Biochemist: The target is a roadblock/LC7 domain-containing protein from Nocardia tengchongensis.

Target sequence: MQTDYSINNQQPDIVIAAVNTYLSALRRTVPHLLGSIVSAPDGLLIAEDLPDYLEPTAIAALAAAQTALTQRFAITAHGVDLHNVVIHCHRTGAIVIYPIGESASLTMIVTVDAAIDRIHREAQPVLFNLGQLLALPTTPTLYEH

Starting minibinder: PRVEVDEDGIEYIYIPFVDENGNNVEVRIYYDDEYLVLYIDIFIYDPDGDVDIIRIEIHFRPR

In silico complex, binder last:
């Protein structure tokens, strides 16, 4: 399982710095956003911008578990794709999870005062930019005859 | 786990159990095929009578 070379034309440090910039900007512009993380489907934490009292590794593991559960409940006969997951935690707030292409997820942690419709709107530009940045494959599979 | 019917006549999957902390937990699972949303409602009744509610909405889109 030596697959850490998925982004082969960009330096990992440059990619991570760009991801962190997007996460920081999101926290600064979205009211009631406590922070966010980007993670792989297996729970690997790629980047995080969270307050100190939140544990990014635990959140990444929960996001991966949620993704796996969703896949096990997949409604494949209906020809649908996952759009997002919203987890409302009564009196505490919400967690919103978006797929980023086929190999990553954005998880946003918000307070009870957050407007979920606004969260969806504000997330779209970030999801687009992260999707381009983290795209798989980056180069070799575009190679045809 | 069994099929139950809510007050609007909608069928859902009902899963009751007791968690490791002694809370009574009720899970309700429902798929709304009009809006393509899978709802998972989790009601956690602690021994002191407080209720915590977690609602998971899984939004799909047509391919």
């Amino acid at each position: 399982m030596q697959t850490d070379y998925s982004i082969n034309n960009q330096q990992p440090d440059i990619v991570i710095a760009a991801v962190n910039t997007y996460l920081s900007a999101l926290r600064r512009t979205v009211p009631h956003l406590l922070g966010s993380i980007v993670s792989a489907p297996d729970g690997l934490l790629i980047a995080e911008d969270l307050p100190d009292y939140l544990e990014p590794t635990a959140i990444a593991a929960l996001a991966a578990a949620q993704t796996a559960l969703t896949q096990r409940f997949a409604i494949t006969a209906h020809g649908v794709d996952l759009h997002n997951v919203v987890i409302h935690c009564h009196r505490t707030g919400a967690i919103v999870i978006y797929p980023i292409g086929e190999s990553a997820s954005l998880t946003m942690i918000v307070t009870v005062d957050a407007a979920i419709d606004r969260i969806h709107r504000e997330a779209q530009p970030v999801l687009f930019n992260l999707g381009q940045l983290l795209a798989l494959p980056t180069t070799p599979t575009l190679y045809e005859h | 786990p069994r099929v139950e019917v809510d007050e609007d006549g909608i069928e859902y999957i009902y899963i009751p159990f007791v968690d490791e902390n002694g809370n009574n937990v009720e899970v309700r699972i429902y798929y709304d095929d009009e809006y393509l949303v899978l709802y998972i409602d989790i009601f956690i009744y602690d021994p002191d009578g407080d209720v915590d509610i977690i609602r998971i909405e899984i939004h799909f889109r047509p391919r």

Structural biologist: All the structures and binding outcomes here are computed predictions, not measurements.

Biochemist: The first step makes mutations Y39F, I58Y and F60Y in the binder. Tyr39 is off the interface, Ile58 touches target Thr70 and Val85, and Phe60 rests against target Val80, Asp81 and Leu82. Does affinity improve?

Structural biologist: Yes, predicted affinity is better, so this becomes the baseline, the design to beat. Tyr58 hydrogen-bonds to target Gln66 and lies against Leu82 and Val85, while Tyr60 keeps the same neighbors and Phe39 makes no contact. Tyr58 looks the likeliest contributor, though these mutations come together.

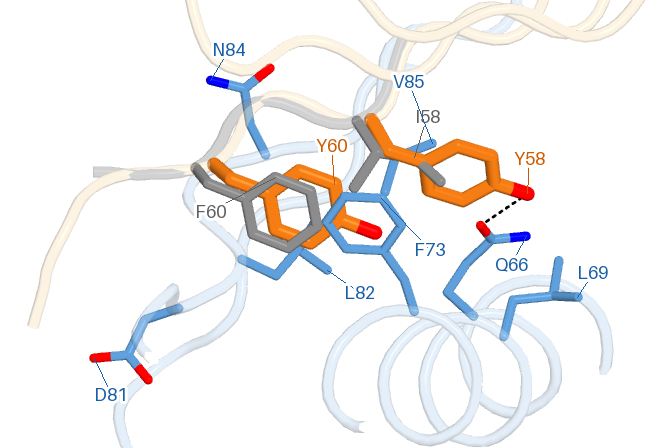
F60Y and I58Y near target Gln66, Leu82 and Val85, with old side chains gray, new ones orange and target residues blue. Only one of the repeated predictions is pictured each time, with dashes for its possible hydrogen bonds; the text follows the consensus of the predictions, so the two can differ.

Biochemist: Next come L38R, E57I and R63W. Leu38 touches target Phe73, Glu57 hydrogen-bonds to target His88, and Arg63 forms a salt bridge with target Asp81. Do these damage the interface?

Structural biologist: Yes, predicted binding suffers. Arg38 leaves Phe73, Ile57 cannot make the side-chain hydrogen bond, and Trp63 touches target Ile75 but gives up the salt bridge. The lost polar pairings may outweigh the added packing.

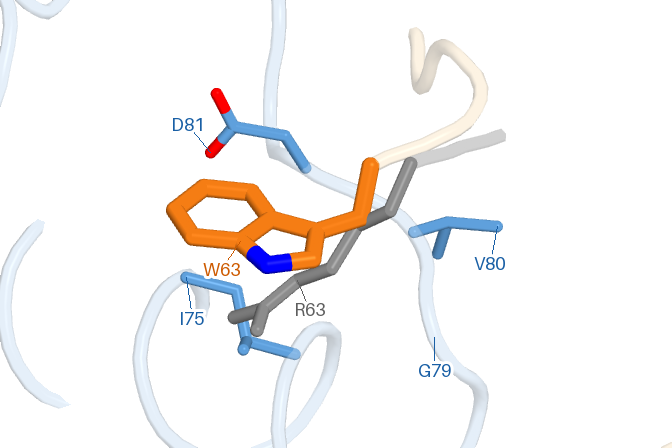
R63W beside target Ile75, Gly79, Val80 and Asp81.

Biochemist: Would you expect Y31F, Y35G and Y60F to loosen the hold? Of these, only Tyr60 touches the target, at Val80, Asp81 and Leu82.

Structural biologist: No, the modelled hold is about unchanged, and the baseline stays. Phe60 keeps those neighbors and adds target Thr70 and Ala74, while the binder's loop around Leu36 meets target His78. The hydroxyl at 60 seems dispensable.

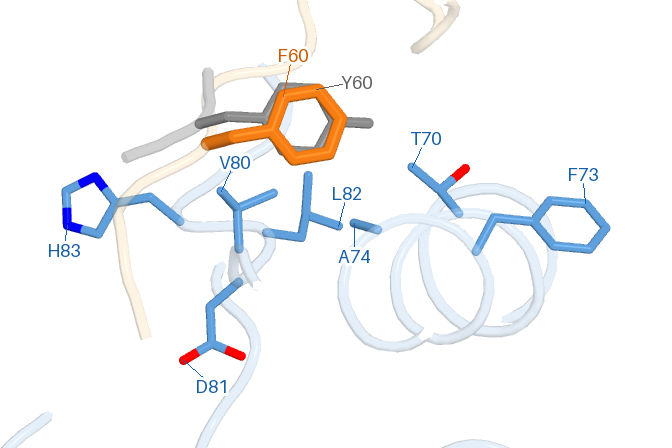
Y60F among target Thr70, Ala74, Val80 and Leu82.

Biochemist: Y60E replaces that same ring beside target Val80 and Leu82. How does this variant bind?

Structural biologist: Far more weakly in the prediction, which finds no reliable bound arrangement. Burying a carboxylate in a largely nonpolar patch, next to target Asp81, is probably costly.

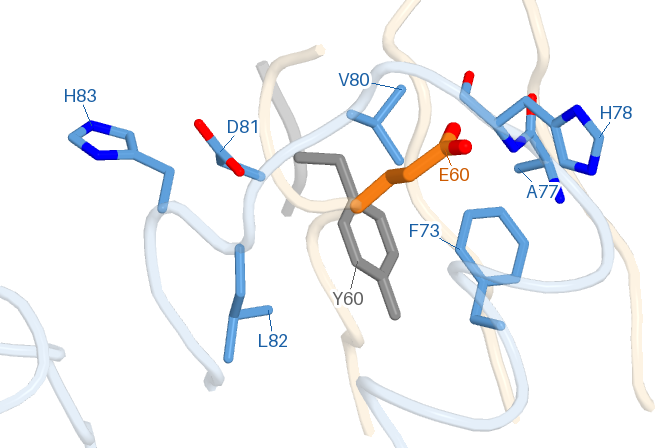
Y60E overlaid on the baseline pose, near target Val80, Asp81 and Leu82.

Biochemist: Now Y31D, Y60F and R61S. Tyr31 makes no contact, Tyr60 occupies that patch, and Arg61 lies against target His83 and hydrogen-bonds to it. Is binding diminished?

Structural biologist: Yes, predicted binding is diminished. Ser61 keeps the backbone bond to target Asp81 but loses His83. Since Phe60 appears tolerated, I suspect that loss, although Asp31 could disturb the binder's own fold.

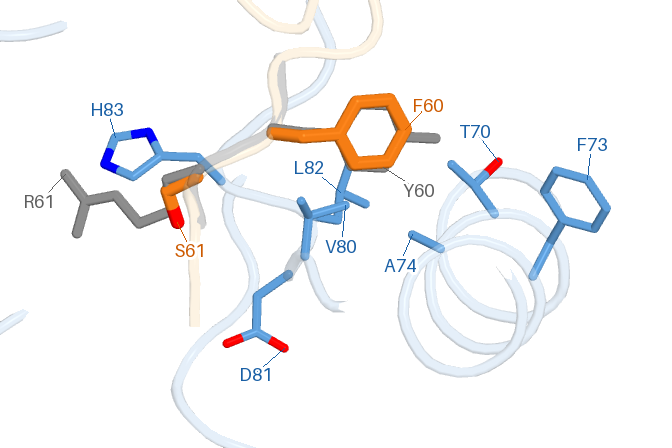
Y60F and R61S near target Val80, Leu82 and His83.

Biochemist: Take R55Y, H59M and R63N, whose old side chains meet target His88, Asn84 and Asp81, respectively. What is the expected outcome?

Structural biologist: Binding is likely much impaired. Their backbone hydrogen bonds survive, but Met59 no longer rests on Asn84, and Asn63 trades the salt bridge for a neutral hydrogen bond. Tyr55 still touches His88, while binder Glu57 loses it. Pairing strand to strand apparently isn't enough without suitable side chains.

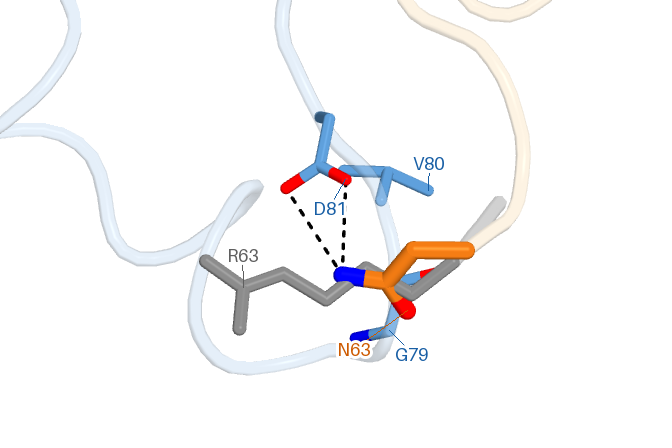
R63N beside target Gly79, Val80 and Asp81.

Biochemist: Do D52S, Y58V and Y60F give better affinity? Asp52 only grazes target His90, Tyr58 bonds to target Gln66, and Tyr60 covers target Val80 and Leu82.

Structural biologist: No, predicted affinity is poorer. Ser52 makes no contact and Phe60 stays in place. Val58 touches target Thr70 and Val85 but misses Gln66 and Leu82, the most plausible cause.

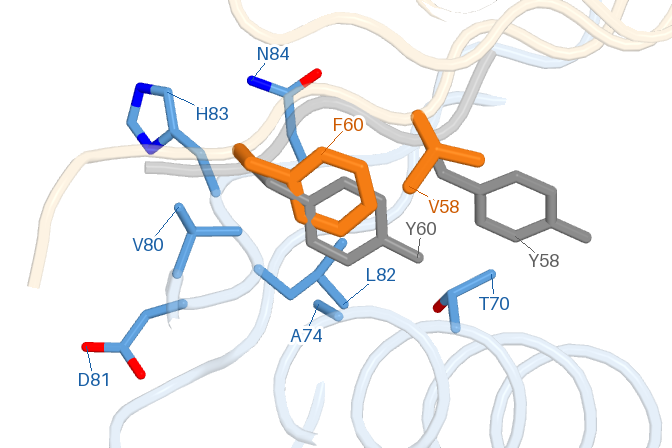
Y60F and Y58V near target Thr70, Val80 and Leu82.

Biochemist: Can you tell me whether Y60M, replacing the ring against target Val80, Asp81 and Leu82, damages the interface?

Structural biologist: No, binding likely holds, with no gain to carry forward. Met60 contacts target Ala74, Val80 and Leu82, so a long, flexible hydrophobic chain can apparently stand in for a ring.

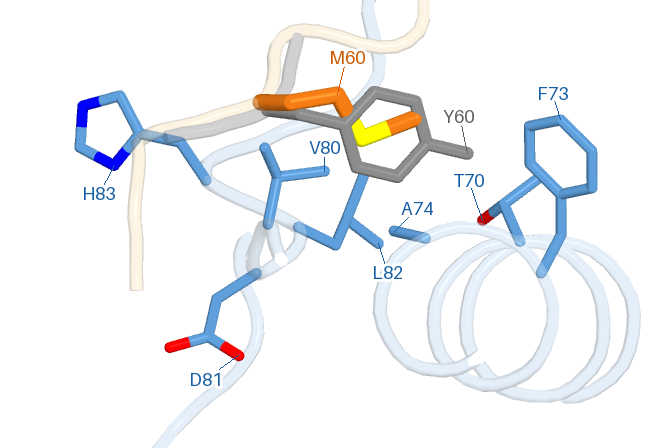
Y60M among target Ala74, Val80 and Leu82.

Biochemist: Would F39Y, Y58P and Y60F loosen the hold? Phe39 is off the interface, Tyr58 meets target Gln66, Leu82 and Val85, and Tyr60 sits in its usual patch.

Structural biologist: Yes, the predicted hold loosens greatly. Tyr39 makes no contact and Phe60 still fills the patch, but Pro58 touches only target Thr70. Proline also lacks a backbone NH and suits strands poorly, so it may distort the binding edge.

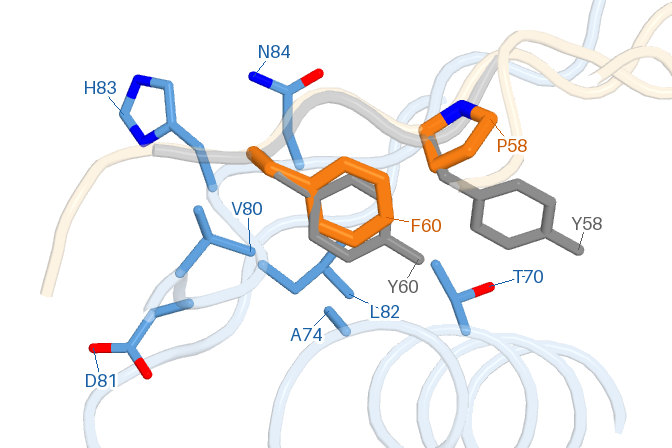
Y60F and Y58P near target Thr70, Ala74 and Leu82.

Biochemist: Y58I alone restores the starting residue, replacing the tyrosine bonded to target Gln66. How does it compare with the baseline?

Structural biologist: It is predicted to bind more weakly. Ile58 returns to target Thr70 and Val85, losing Gln66 and Leu82. This isolates Tyr58 as a contributor to the first step's gain, though it doesn't separate the ring's reach from the hydroxyl's bond.

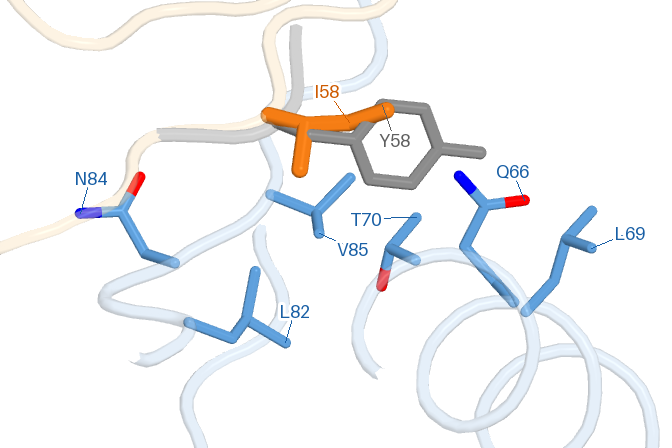
Y58I near target Gln66, Thr70, Leu82 and Val85.

Biochemist: Ile54 just brushes target Ile87 and His88. Is binding diminished with I54Y?

Structural biologist: Yes, in the model it is. Tyr54 gains contact with target Cys89, so the contacts don't explain the drop. Perhaps the ring fits this strand position less well than a branched side chain.

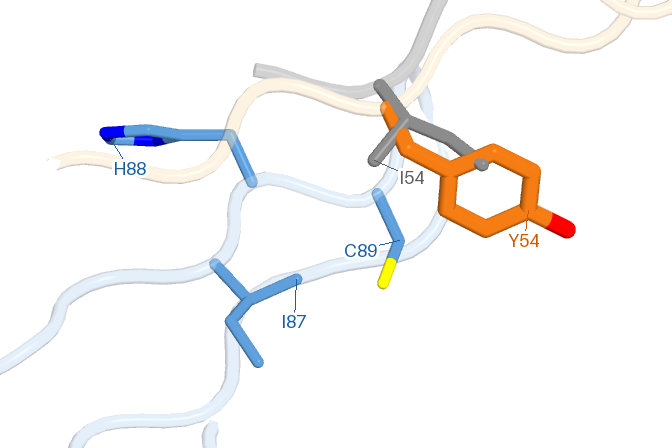
I54Y beside target Ile87, His88 and Cys89.

Biochemist: Glu34 sits in a binder loop with no lasting contact to the target. What do you expect from E34N?

Structural biologist: Likely improved binding, making this the new baseline. Asn34 rests against target His78, with a hydrogen bond involving the backbone. Binder Leu36 settles onto target Phe73, Ala74 and His78, while Arg63 loses its backbone bond to target Gly79. Asparagine may help the loop lie against this helix, although similar Leu36 contacts appear in earlier variants without a gain.

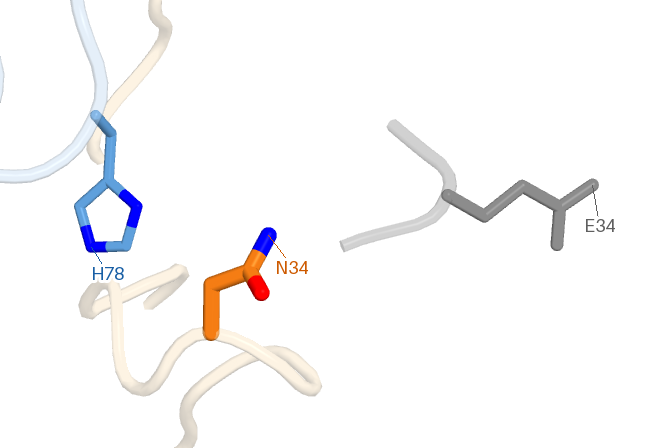
E34N beside target His78, with the old binder overlaid on the new pose.

Biochemist: Tyr60 now touches target Thr70, Ala74, Val80, Asp81 and Leu82. Does Y60L give better affinity?

Structural biologist: No, the computed affinity is poorer. Leu60 retains only Val80 and Leu82, and binder Leu36 loses Ala74. Being hydrophobic seems insufficient here: leucine probably lacks the reach of tyrosine, phenylalanine or methionine.

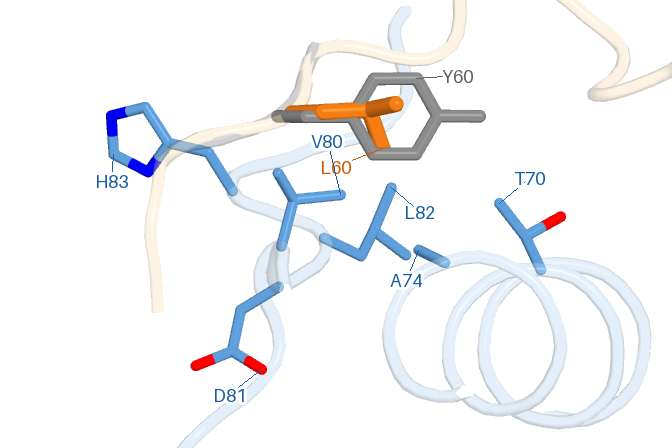
Y60L near target Thr70, Ala74, Val80 and Leu82.

Biochemist: Do D52I, Y60S and R61H damage the interface? Asp52 skims target His90, Tyr60 spans from target Thr70 to Leu82, and Arg61 bonds to target His83.

Structural biologist: Yes, predicted binding suffers badly, and no convincing complex emerges. Small, polar Ser60 would leave the nonpolar patch unfilled, and His61 may not replace arginine's hold on His83, but I can't divide the blame.

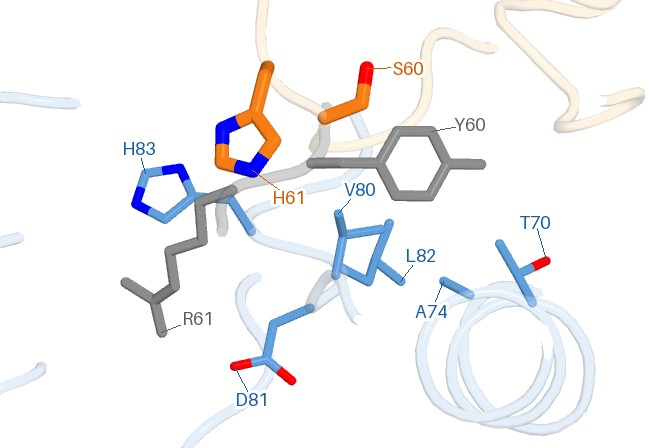
Y60S and R61H overlaid on the baseline pose, near target Val80, Leu82 and His83.

Biochemist: In this baseline, Leu38 has no persistent contact with the target. Would L38E loosen the hold?

Structural biologist: No, the predicted hold is about the same, so we keep Leu38. Glu38 also stays clear of the target, which may be why this charge is tolerated.

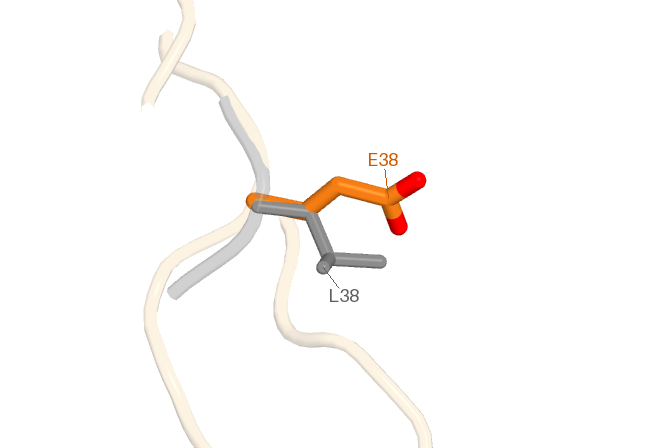
L38E, with no target residue close enough to show.

Biochemist: Val18 lies on the binder's second strand, off the interface. How does V18I bind?

Structural biologist: Much as the baseline does in the prediction, so it isn't adopted. Ile18 is a conservative replacement and makes no target contact either.

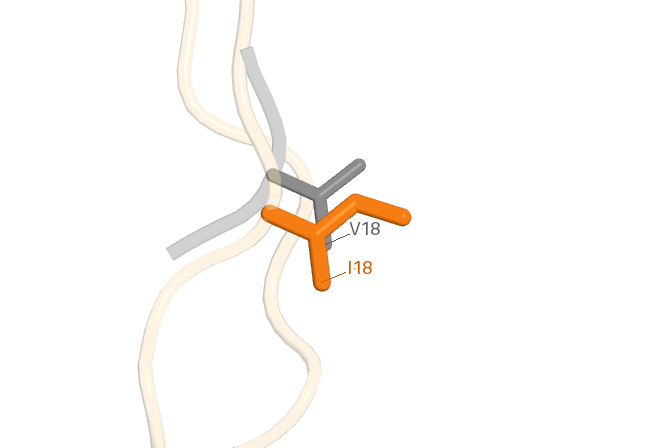
V18I, with no target residue near enough to draw.

Biochemist: Glu57 pairs its backbone with target Val86 and its side chain with target His88. Is binding diminished by E57Q?

Structural biologist: Yes, predicted binding drops. Gln57 keeps the backbone bond but loses His88, despite extra hydrogen bonds elsewhere, including binder His59 to target Asn84. With the shape nearly unchanged, the carboxylate seems to be what matters, consistent with the earlier Ile57 variant.

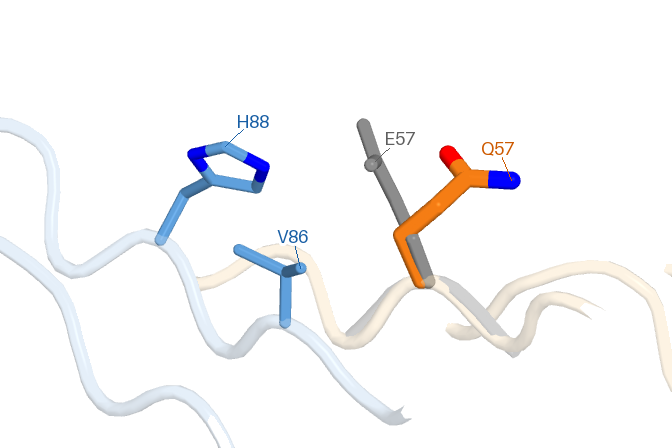
E57Q beside target Val86 and His88.

Biochemist: Which design is best overall?

Structural biologist: The one carrying E34N, Y39F, I58Y and F60Y. It has a confidently modelled interface and is predicted to bind far better than the start.

Final sequence: PRVEVDEDGIEYIYIPFVDENGNNVEVRIYYDDNYLVLFIDIFIYDPDGDVDIIRIEYHYRPR

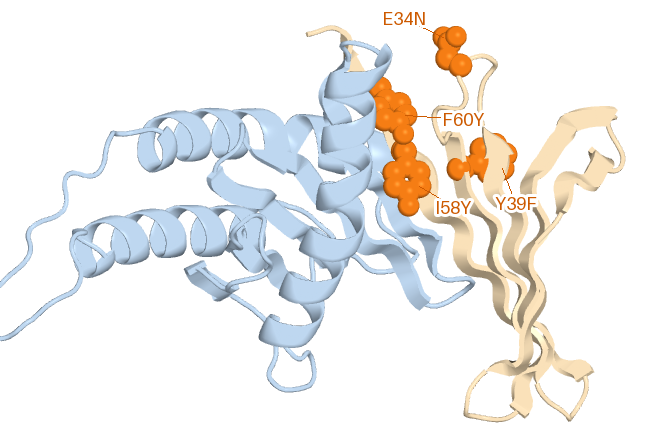
The final complex, with the target pale blue, the binder pale orange and side chains that differ from the start as orange spheres.

Biochemist: So what does this target want from a binder?

Structural biologist: The predictions favor a strand that pairs with the target's edge from Asp81 to His90, through the backbones of binder residues 53, 55, 57, 59 and 61. Between that edge and the neighboring helix, they favor tyrosine at 58, reaching target Gln66, and a long or aromatic hydrophobic residue at 60: tyrosine, phenylalanine or methionine. Asparagine at 34 is favored too, with Leu36 against the helix.

Among polar contacts, the clearest preference is for binder Glu57 opposite target His88. Binder His59, Arg61 and Arg63, facing target Asn84, His83 and Asp81, also look worth keeping, though they change only in combinations. The predictions argue against valine, isoleucine or proline at 58, leucine, glutamate or probably serine at 60, tyrosine at 54, and removing the charge at 57.